Nanobody against 4-carboxymuconolactone decarboxylase: what each swap does at the interface

Target, 4-carboxymuconolactone decarboxylase (possibly one domain of it): MAVNEQAQANHDKLFPNHVSTFKKTDPEFIEIFDDFTFDEVLQYSEIDDNLRMKVTLASLIAMQCLNEYKAMMTAALNIGVTPVEIKEIVYQAVPYVGLGKVFDFLNATNDVFRSRGLDEQQPGQSTTNPDNRYEKGLETVRGIVGDNVDNMLANSPKSQQHFAKFLADNCFGDFYTRTGLDIQTREKLTFTMLISLGGADPQVKGHIAANVNVGNSKQDMLDIVTVLLPFIGYPRTLTAVNLLNEVIPETK
Starting nanobody, numbered sequentially along the chain: EVQLVESGGGLVQPGGSLRLSCTASGMFFLILKMGWYRQAPGNQRELAATIYVDGTTIYADSVKGRFTISRDKNTVYLQMNSLKPEDTAVYYCHLGSLSFTYKENDYWGQGTQVTVSS

Here is the predicted structure of the unmutated complex.
């Protein structure tokens, strides 16, 4: 069974000496998957390979696809996604999928780094500390969603105000303020993880608007959805497209 | 609490122009869209123009080419040119927002009268 020439070229860029074990057991499936994933969807997206790998990794974390994550992480390294950037993608997942869903991916990331002779400990990217994380987090979240966290604090019952405080000091203060990935990329990763999770439609809508607020476009998000289709499937893809159209309608 | 304050209405002759403005203030969350609806005496409230978070605009057919909607932060504007008697209505500012609890909220101004008559 033969993958088309363009798909093979794109595959080999990511996996230069890799031959799938499924080529022997499921040759027709591998041909269909590789042609679609490494050629057909790419024809309809302007996403660069570096960003495509980053959003693919984030999607696989959200879907808990550990084995595919290990493979795509290797591909990401091969095309120049840095070890720091990969760690930051894993860390960025915590506010959206929870710490428990991240631990296996952190272990897998360290295992791949070790197997490639890379340091498992990468330079820290923190810009905050316990004394300033709240104030820095508020400054950051205001740049993304304006006064929404301030308004949540002002309007939440006293028994629930700590959720707004934690959005400011933990979600934004501990994670979004980090270096290694810029805010535009962090919002693309957040959008990616929310559409990949399923069941987070209201949050997807909010982060579509947040992406626009930080300078990303509807087309950027459509490009992400397009290249993620082989990994998240049609129901999640079509839901994401519908939500994009609800927040930012198409003009006729 | 969210407040929408409109201004710029008034009396104008046919063919004239008006510019409406509306500023949102108070405790609102993520802005998804801002716009203008209008209601003539005896009619239902109808969309005139809406601008979405990314600048995408939608106009009612009856105002296309004559009205231009724009937004600067929390303020939305409606430039109304070549006004006709049928444009006479109370114009209401609209804010569509999303809260942190992911509840969609619609807020309305008190309205500003636009009267087009010779």
């Amino acid at each position: 069974m033969a993958v088309n020439e363009q798909a093979q070229a794109n595959h080999d860029k990511l996996f230069p000496n890799h031959v799938s074990t499924f080529k022997k057991t499921d040759p027709e499936f591998i041909e269909i998957f590789d042609d679609f994933t490494f050629d057909e969807v790419l024809q309809y997206s302007e996403i660069d390979d570096n960003l495509r790998m980053k959003v693919t990794l984030a999607s696989l974390i959200a879907m808990q696809c550990l084995n595919e994550y290990k493979a795509m992480m290797t591909a990401a390294l091969n095309i120049g996604v840095t070890p720091v950037e990969i760690k930051e993608i894993v860390y960025q997942a915590v506010p959206y999928v929870g710490l428990g869903k991240v631990f296996d991916f952190l272990n897998a990331t360290n295992d791949v780094f070790r197997s490639r002779g890379l340091d498992e400990q990468q330079p820290g990217q923190s810009t905050t500390n316990p004394d300033n994380r709240y104030e820095k987090g508020l400054e950051t979240v205001r740049g993304i969603v304006g006064d929404n966290v301030d308004n949540m604090l002002a309007n939440s019952p006293k028994s629930q105000q700590h959720f707004a405080k934690f959005l400011a000091d933990n979600c934004f203060g501990d994670f979004y303020t980090r270096t290694g990935l810029d805010i535009q990329t962090r919002e693309k990763l957040t959008f990616t993880m929310l559409i990949s999770l399923g069941g987070a439609d209201p949050q997807v809508k909010g982060h579509i608007a947040a992406n626009v607020n930080v300078g990303n476009s509807k087309q950027d998000m459509l490009d992400i959805v397009t290249v993620l289709l082989p990994f998240i499937g049609y129901p999640r893809t079509l839901t994401a497209v519908n939500l994009l159209n609800e927040v930012i309608p198409e003009t006729k | 609490e969210v407040q929408l304050v409109e201004s710029g209405g008034g009396l104008v002759q046919p063919g004239g122009s008006l510019r409406l403005s509306c500023t949102a203030s108070g405790m609102f969350f993520l802005i998804l869209k801002m716009g203008w609806y209008r209601q003539a005496p005896g009619n239902q409230r109808e969309l005139a123009a809406t601008i979405y978070v990314d600048g995408t605009t939608i106009y009612a057919d009856s105002v296309k080419g004559r009205f231009t909607i724009s937004r600067d932060k929390n303020t939305v504007y409606l430039q109304m040119n070549s006004l006709k008697p049928e444009d006479t209505a109370v114009y209401y500012c609209h804010l569509g927002s999303l809260s942190f609890t992911y509840k969609e909220n619609d807020y309305w101004g008190q309205g500003t009268q636009v009267t087009v008559s010779s």

Every structure and every effect on binding described here is computed by a prediction model; none is measured in a laboratory.

1. The first candidate combines F29W in CDR1 with T57S and I58V in CDR2. In the starting design, Phe29 packs against the target's Asn151 and Met152, Thr57 only grazes Thr251, and Ile58 rests on Pro249. The candidate outperforms the start in silico by a clear margin and becomes the incumbent. Trp29 now packs on Val141, Val145 and Met152, a greasy stretch of helix, while Ser57 still grazes Thr251 and Val58 makes only light contact with Pro249 and Thr251. The unchanged Phe100 also picks up Ala164. Tryptophan's larger aromatic surface probably helps, though the three swaps are not separated.

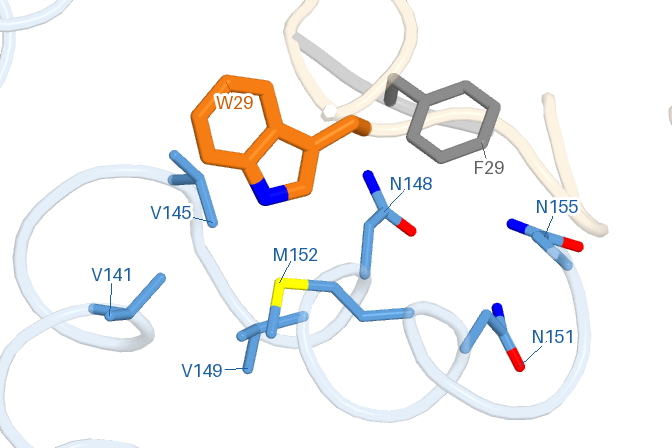
F29W, with the old side chain in gray, the new one in orange and target residues in blue, including Val141, Val145 and Met152. Throughout, dashed lines are the polar contacts of just the one model drawn; some don't hold up in repeat predictions, and the text doesn't count them.

2. Next come G26R and L32Y in CDR1 and Y52R in CDR2. Gly26 offers a backbone hydrogen bond to the target's Asn151, Leu32 lightly touches Lys205, Ala209 and Val247, and Tyr52 packs on Pro249. The combination is computed to be strongly unfavorable, so the incumbent stays. The model finds no binding pose it trusts, which leaves no new contacts to read. One likely factor is that Arg52 replaces an aromatic ring with a charged chain beside a proline, but the other swaps could matter as much.

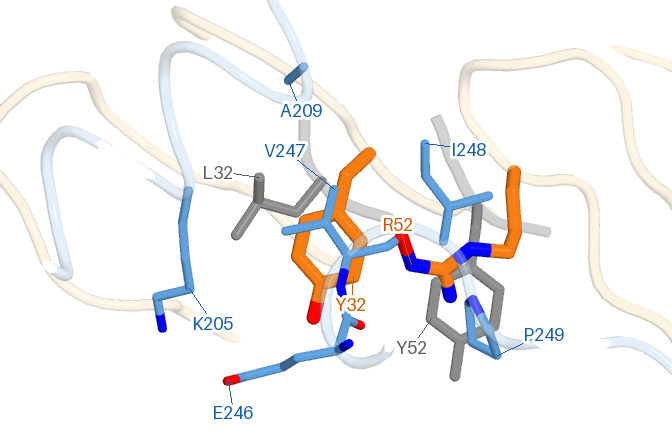
Y52R and L32Y, drawn with target residues including Lys205, Ala209, Val247 and Pro249.

3. This candidate carries W29Y in CDR1, T56R and S57T in CDR2, and Y102L in CDR3. In the incumbent, Trp29 covers Val141, Val145 and Met152; Thr56 packs on Pro249; Ser57 grazes Thr251; and Tyr102 packs on Pro202, Gln203 and Gly206 while hydrogen bonding to His207. The swaps are expected to reduce affinity sharply, and the incumbent is kept. No reliable placement emerges for the variant. Leucine's side chain cannot form a hydrogen bond, so losing the link to His207 is a plausible contributor, not a proven one.

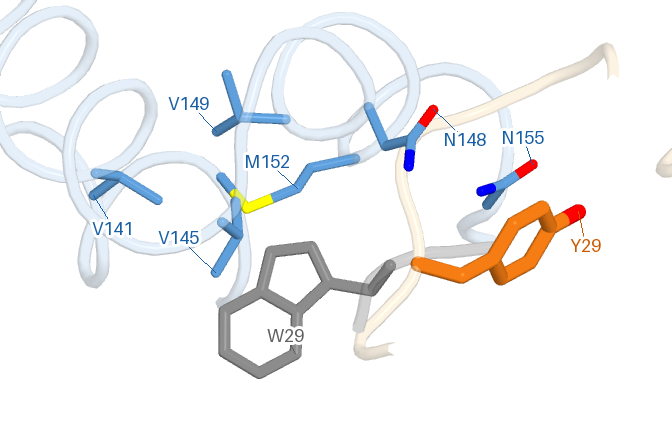
W29Y, with the variant laid onto the earlier design's pose near Val141, Val145, Val149 and Met152.

4. Here M27L in CDR1 is joined by F100D and Y102D in CDR3. Met27 packs on the target's Ala154 and Asn155. Phe100 sits against Met152, Ser156, Ala164 and Leu167, and Tyr102 has the packing and His207 hydrogen bond described above. In silico, the candidate underperforms the incumbent by a wide margin and is dropped. The predicted complex has no dependable arrangement. Asp100 would put a negative charge where Phe100 meets mostly nonpolar side chains, which probably hurts, although M27L and Y102D are changed at the same time.

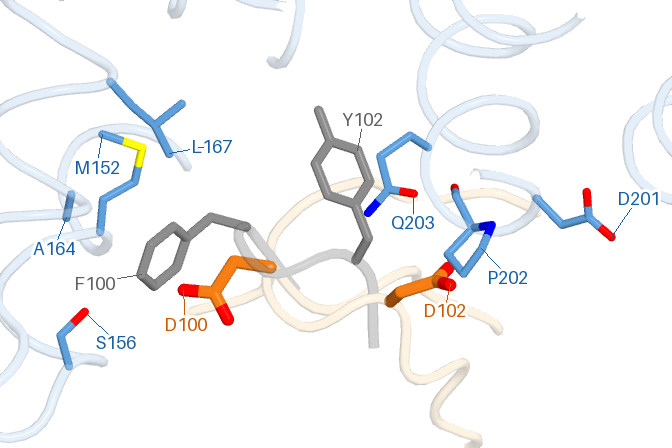
F100D and Y102D, laid onto the earlier design's pose, with Met152, Ala164, Leu167, Pro202 and Gln203 among the target residues.

5. The swaps are F28M in CDR1 and Y52K and D54Y in CDR2. Phe28 packs on Asn148 in a target helix, Tyr52 on Pro249 in a loop, and Asp54 on Val212 and Ile248. The set is computed to be highly unfavorable, and the incumbent remains. Again the model settles on no credible interface. Lysine brings charge but no aromatic face for Pro249, a reasonable partial explanation. The shares of F28M and D54Y cannot be told apart from it.

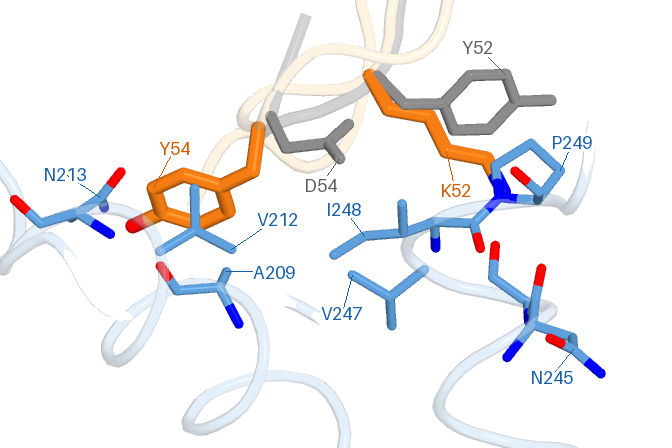
D54Y and Y52K, laid onto the earlier design's pose near Val212, Ile248 and Pro249.

6. F28Y in CDR1 comes with V53M, D54G and S57Q in CDR2. Phe28 lies on Asn148; Val53 packs into Ala209, Val212 and Ile248; Asp54 covers Val212 and Ile248; and Ser57 skims Thr251. A large drop in affinity is expected, so nothing is carried forward. The prediction gives no trustworthy docking. Gly54 has no side chain with which to replace aspartate's packing, which may contribute, but four swaps together give no single culprit.

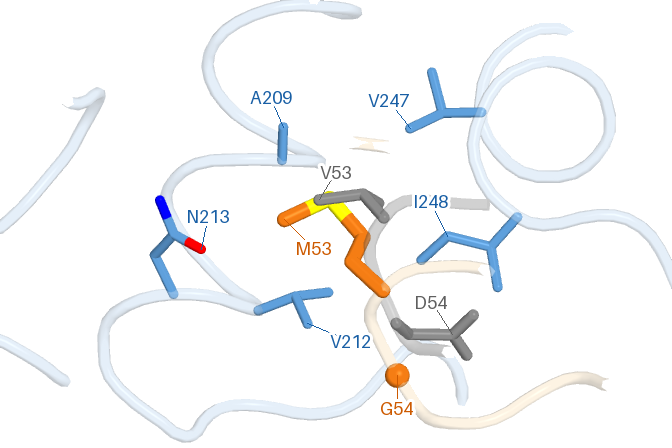
V53M and D54G, shown with Ala209, Val212, Val247 and Ile248 of the target.

7. F28T in CDR1 meets V53L and D54L in CDR2, replacing the same Phe28, Val53 and Asp54 contacts. The candidate falls far behind the incumbent in silico and is set aside. This time the contacts can be read. Thr28 only brushes Asn148, Asn151, Met152 and Asn155. Leu53 keeps Ala209 but loses Val212 and Ile248, while Leu54 still packs on both of those. Threonine is smaller than phenylalanine and lacks its ring, which probably explains the weaker contact at position 28; how much that adds to the overall loss is unresolved.

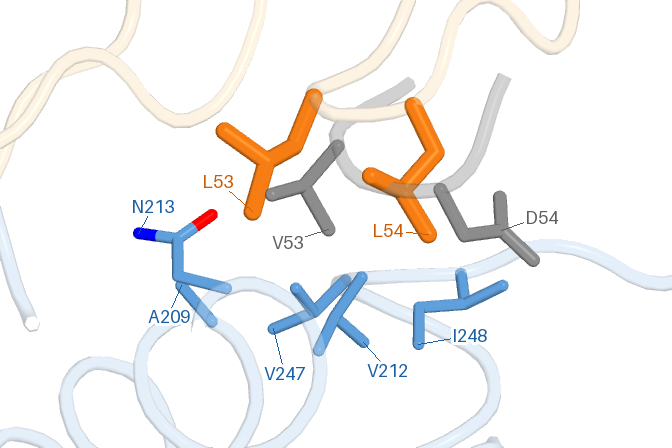
V53L and D54L, with target residues Ala209, Val212, Val247 and Ile248.

8. This one has W29Y in CDR1, D54V in CDR2, and L98W and F100W in CDR3. Trp29 packs on Val141, Val145 and Met152, Asp54 on Val212 and Ile248, and Phe100 on Met152, Ser156, Ala164 and Leu167. Leu98 only lightly meets Pro202, Lys205 and Gly206. The combination is computed to be very unfavorable, and the incumbent holds. No confident binding mode is found. Tyr29 offers less aromatic surface than Trp29, a possible factor, but the result does not judge F100W by itself.

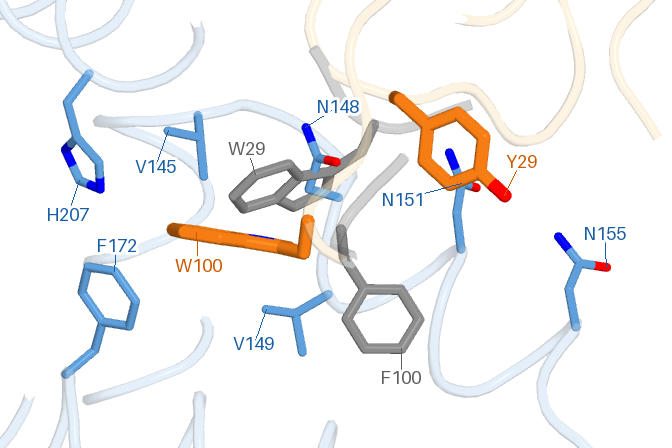
F100W and W29Y, with Val145, Asn148, Val149 and His207 among the target residues.

9. F28Q in CDR1 appears alongside Y52F and T56Y in CDR2. Phe28 rests on Asn148, while Tyr52 and Thr56 both pack on Pro249. The predicted affinity falls steeply, and the incumbent is unchanged. The variant's position on the target is too uncertain to interpret. Glutamine swaps a nonpolar aromatic side chain for a polar one, a likely weakness at position 28. Y52F is a milder change, and its own effect stays hidden here.

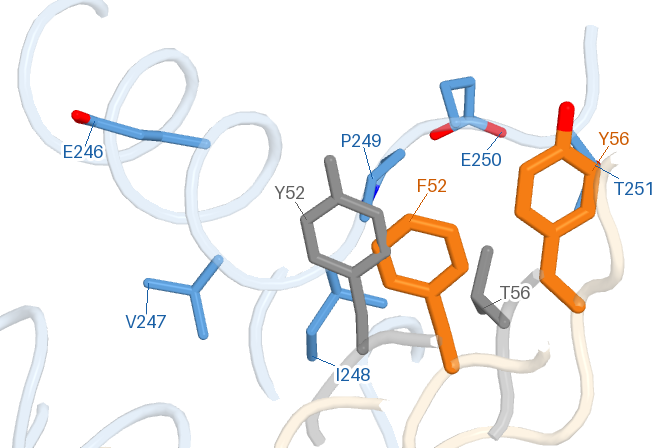
T56Y and Y52F, drawn around Val247, Ile248, Pro249 and Thr251 of the target.

10. L30I in CDR1, V58I in CDR2, and F100W and K103T in CDR3 make up this candidate. Leu30 packs on Val145 and Gly206, Val58 grazes Pro249 and Thr251, Phe100 covers Met152, Ser156, Ala164 and Leu167, and Lys103 has no steady target contact. The set clearly outperforms the incumbent in silico and replaces it. Trp100 keeps Met152, Ala164 and Leu167, adds Phe163, and forms a hydrogen bond to Ser156. Ile30 holds the same contacts as leucine, Ile58 touches only Thr251, and Thr103 remains without a steady partner. Tryptophan's larger ring system and hydrogen-bonding ability probably help, but F100W is not tested alone.

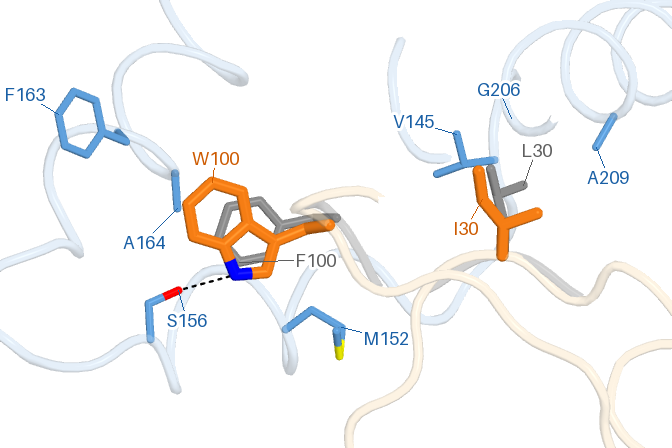
F100W and L30I, with Val145, Met152, Ser156, Phe163, Ala164 and Gly206 of the target.

11. Against the new incumbent come F28S in CDR1, V53Y and D54W in CDR2, and E104H in CDR3. Phe28 packs on Asn148, Val53 on Ala209, Val212 and Ile248, and Asp54 on the latter two. Glu104 packs on Lys205 and forms a salt bridge with it. The swaps are expected to reduce affinity greatly, so the incumbent stays. No convincing complex is predicted. Histidine cannot supply glutamate's negative charge opposite Lys205, which is one likely cost among several.

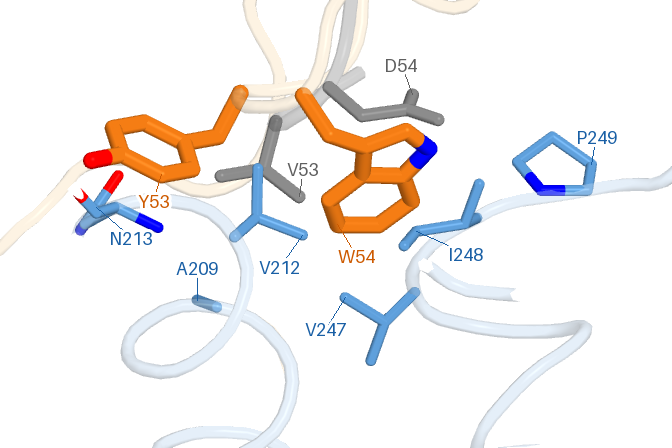
V53Y and D54W, laid onto the earlier design's pose near Ala209, Val212, Ile248 and Pro249.

12. Y52F and T56D in CDR2 are paired with Y102I in CDR3. Tyr52 packs on Pro249, Thr56 lightly touches Ile248, Pro249 and Thr251, and Tyr102 packs on Pro202, Gln203 and Gly206 with a hydrogen bond to His207. The candidate is computed to be far less favorable than the incumbent, which is retained. Its contacts are still readable: Phe52 stays on Pro249, Asp56 packs on Thr251, and Ile102 keeps Pro202 and Gln203 but loses Gly206 and the hydrogen bond. Isoleucine's nonpolar side chain cannot replace that bond, a probable part of the loss.

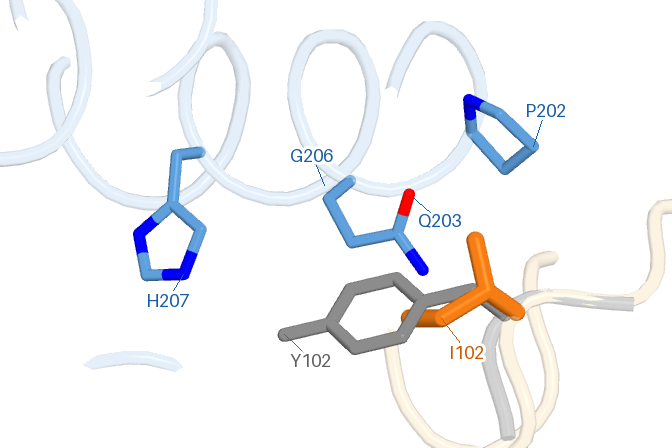
Y102I, shown with Pro202, Gln203, Gly206 and His207 of the target.

13. F28Y and W29H in CDR1 join D54H in CDR2 and Y102G in CDR3. Phe28 packs on Asn148; Trp29 on Val141, Val145, Val149 and Met152; Asp54 on Val212 and Ile248; and Tyr102 has the contacts just described. In silico this underperforms badly, and the incumbent survives. The model cannot place the variant with confidence. Histidine is smaller and more polar than tryptophan, a poor match for that mostly valine surface, though the other swaps may share the blame.

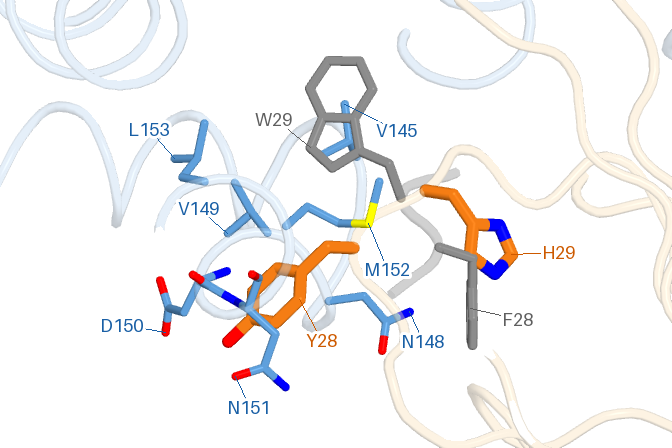
W29H and F28Y, laid onto the earlier design's pose near Val145, Asn148, Val149 and Met152.

14. V53I, D54Q and T56L in CDR2 arrive with L98K in CDR3. Val53 packs on Ala209, Val212 and Ile248, Asp54 on Val212 and Ile248, and Leu98 on Lys205, while Thr56 grazes Ile248, Pro249 and Thr251. A severe loss of affinity is expected, and the incumbent is kept. No pose is reliable enough to describe. Lys98 would bring a positive charge toward the target's own Lys205, so repulsion is a reasonable suspicion, not an isolated cause.

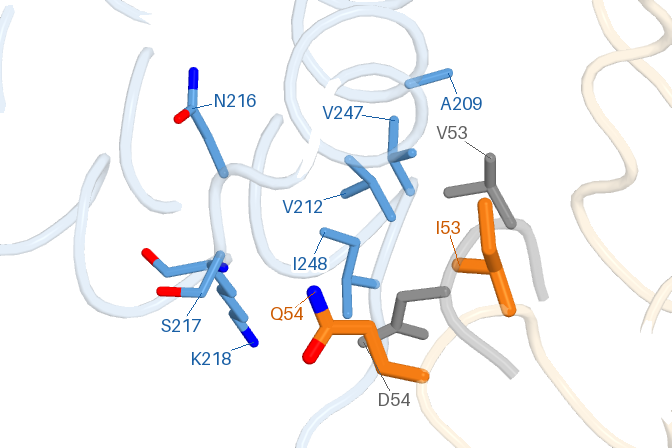
V53I and D54Q, with Ala209, Val212, Val247 and Ile248 among the target residues.

The best design overall is the candidate from paragraph 10, predicted to be far better than the start. It differs from the start by F29W, L30I, T57S, F100W and K103T; position 58 is isoleucine again.

Final nanobody: EVQLVESGGGLVQPGGSLRLSCTASGMFWIILKMGWYRQAPGNQRELAATIYVDGTSIYADSVKGRFTISRDKNTVYLQMNSLKPEDTAVYYCHLGSLSWTYTENDYWGQGTQVTVSS

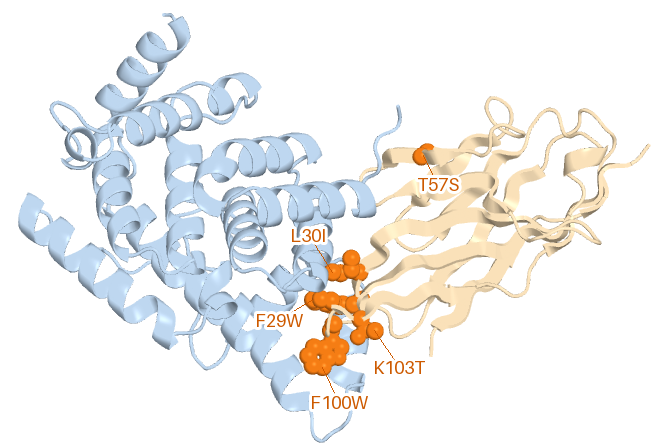
The whole final complex, with the target in pale blue, the binder in pale orange and the side chains that differ from the start as orange spheres.

What this target wants, as far as the predictions favor anything, is a broad nonpolar contact framed by a few polar links. Position 29 favors tryptophan against Val141, Val145, Val149 and Met152; the sets with tyrosine or histidine there fare far worse. Position 100 favors a large aromatic: tryptophan belongs to the best design, although it also appears in a losing set, and aspartate looks risky. Position 30 suits a branched nonpolar side chain facing Val145 and Gly206.

Phe28 on Asn148, Tyr52 on Pro249 and Val53 on Ala209, Val212 and Ile248 are best left alone, since every set that alters them loses, even with similar residues. The same holds for Asp54, though its contacts do not explain why aspartate is preferred. Tyr102 appears useful for both packing and its hydrogen bond to His207. Near Lys205, the predictions favor a nonpolar residue at 98 and a negative charge at 104. In the framework, Lys73 forms a salt bridge with Asp147 and Asn74 a hydrogen bond to Asn148; neither is varied, but both seem worth keeping. Since every candidate combines swaps, these are working preferences, and testing single swaps would sharpen them.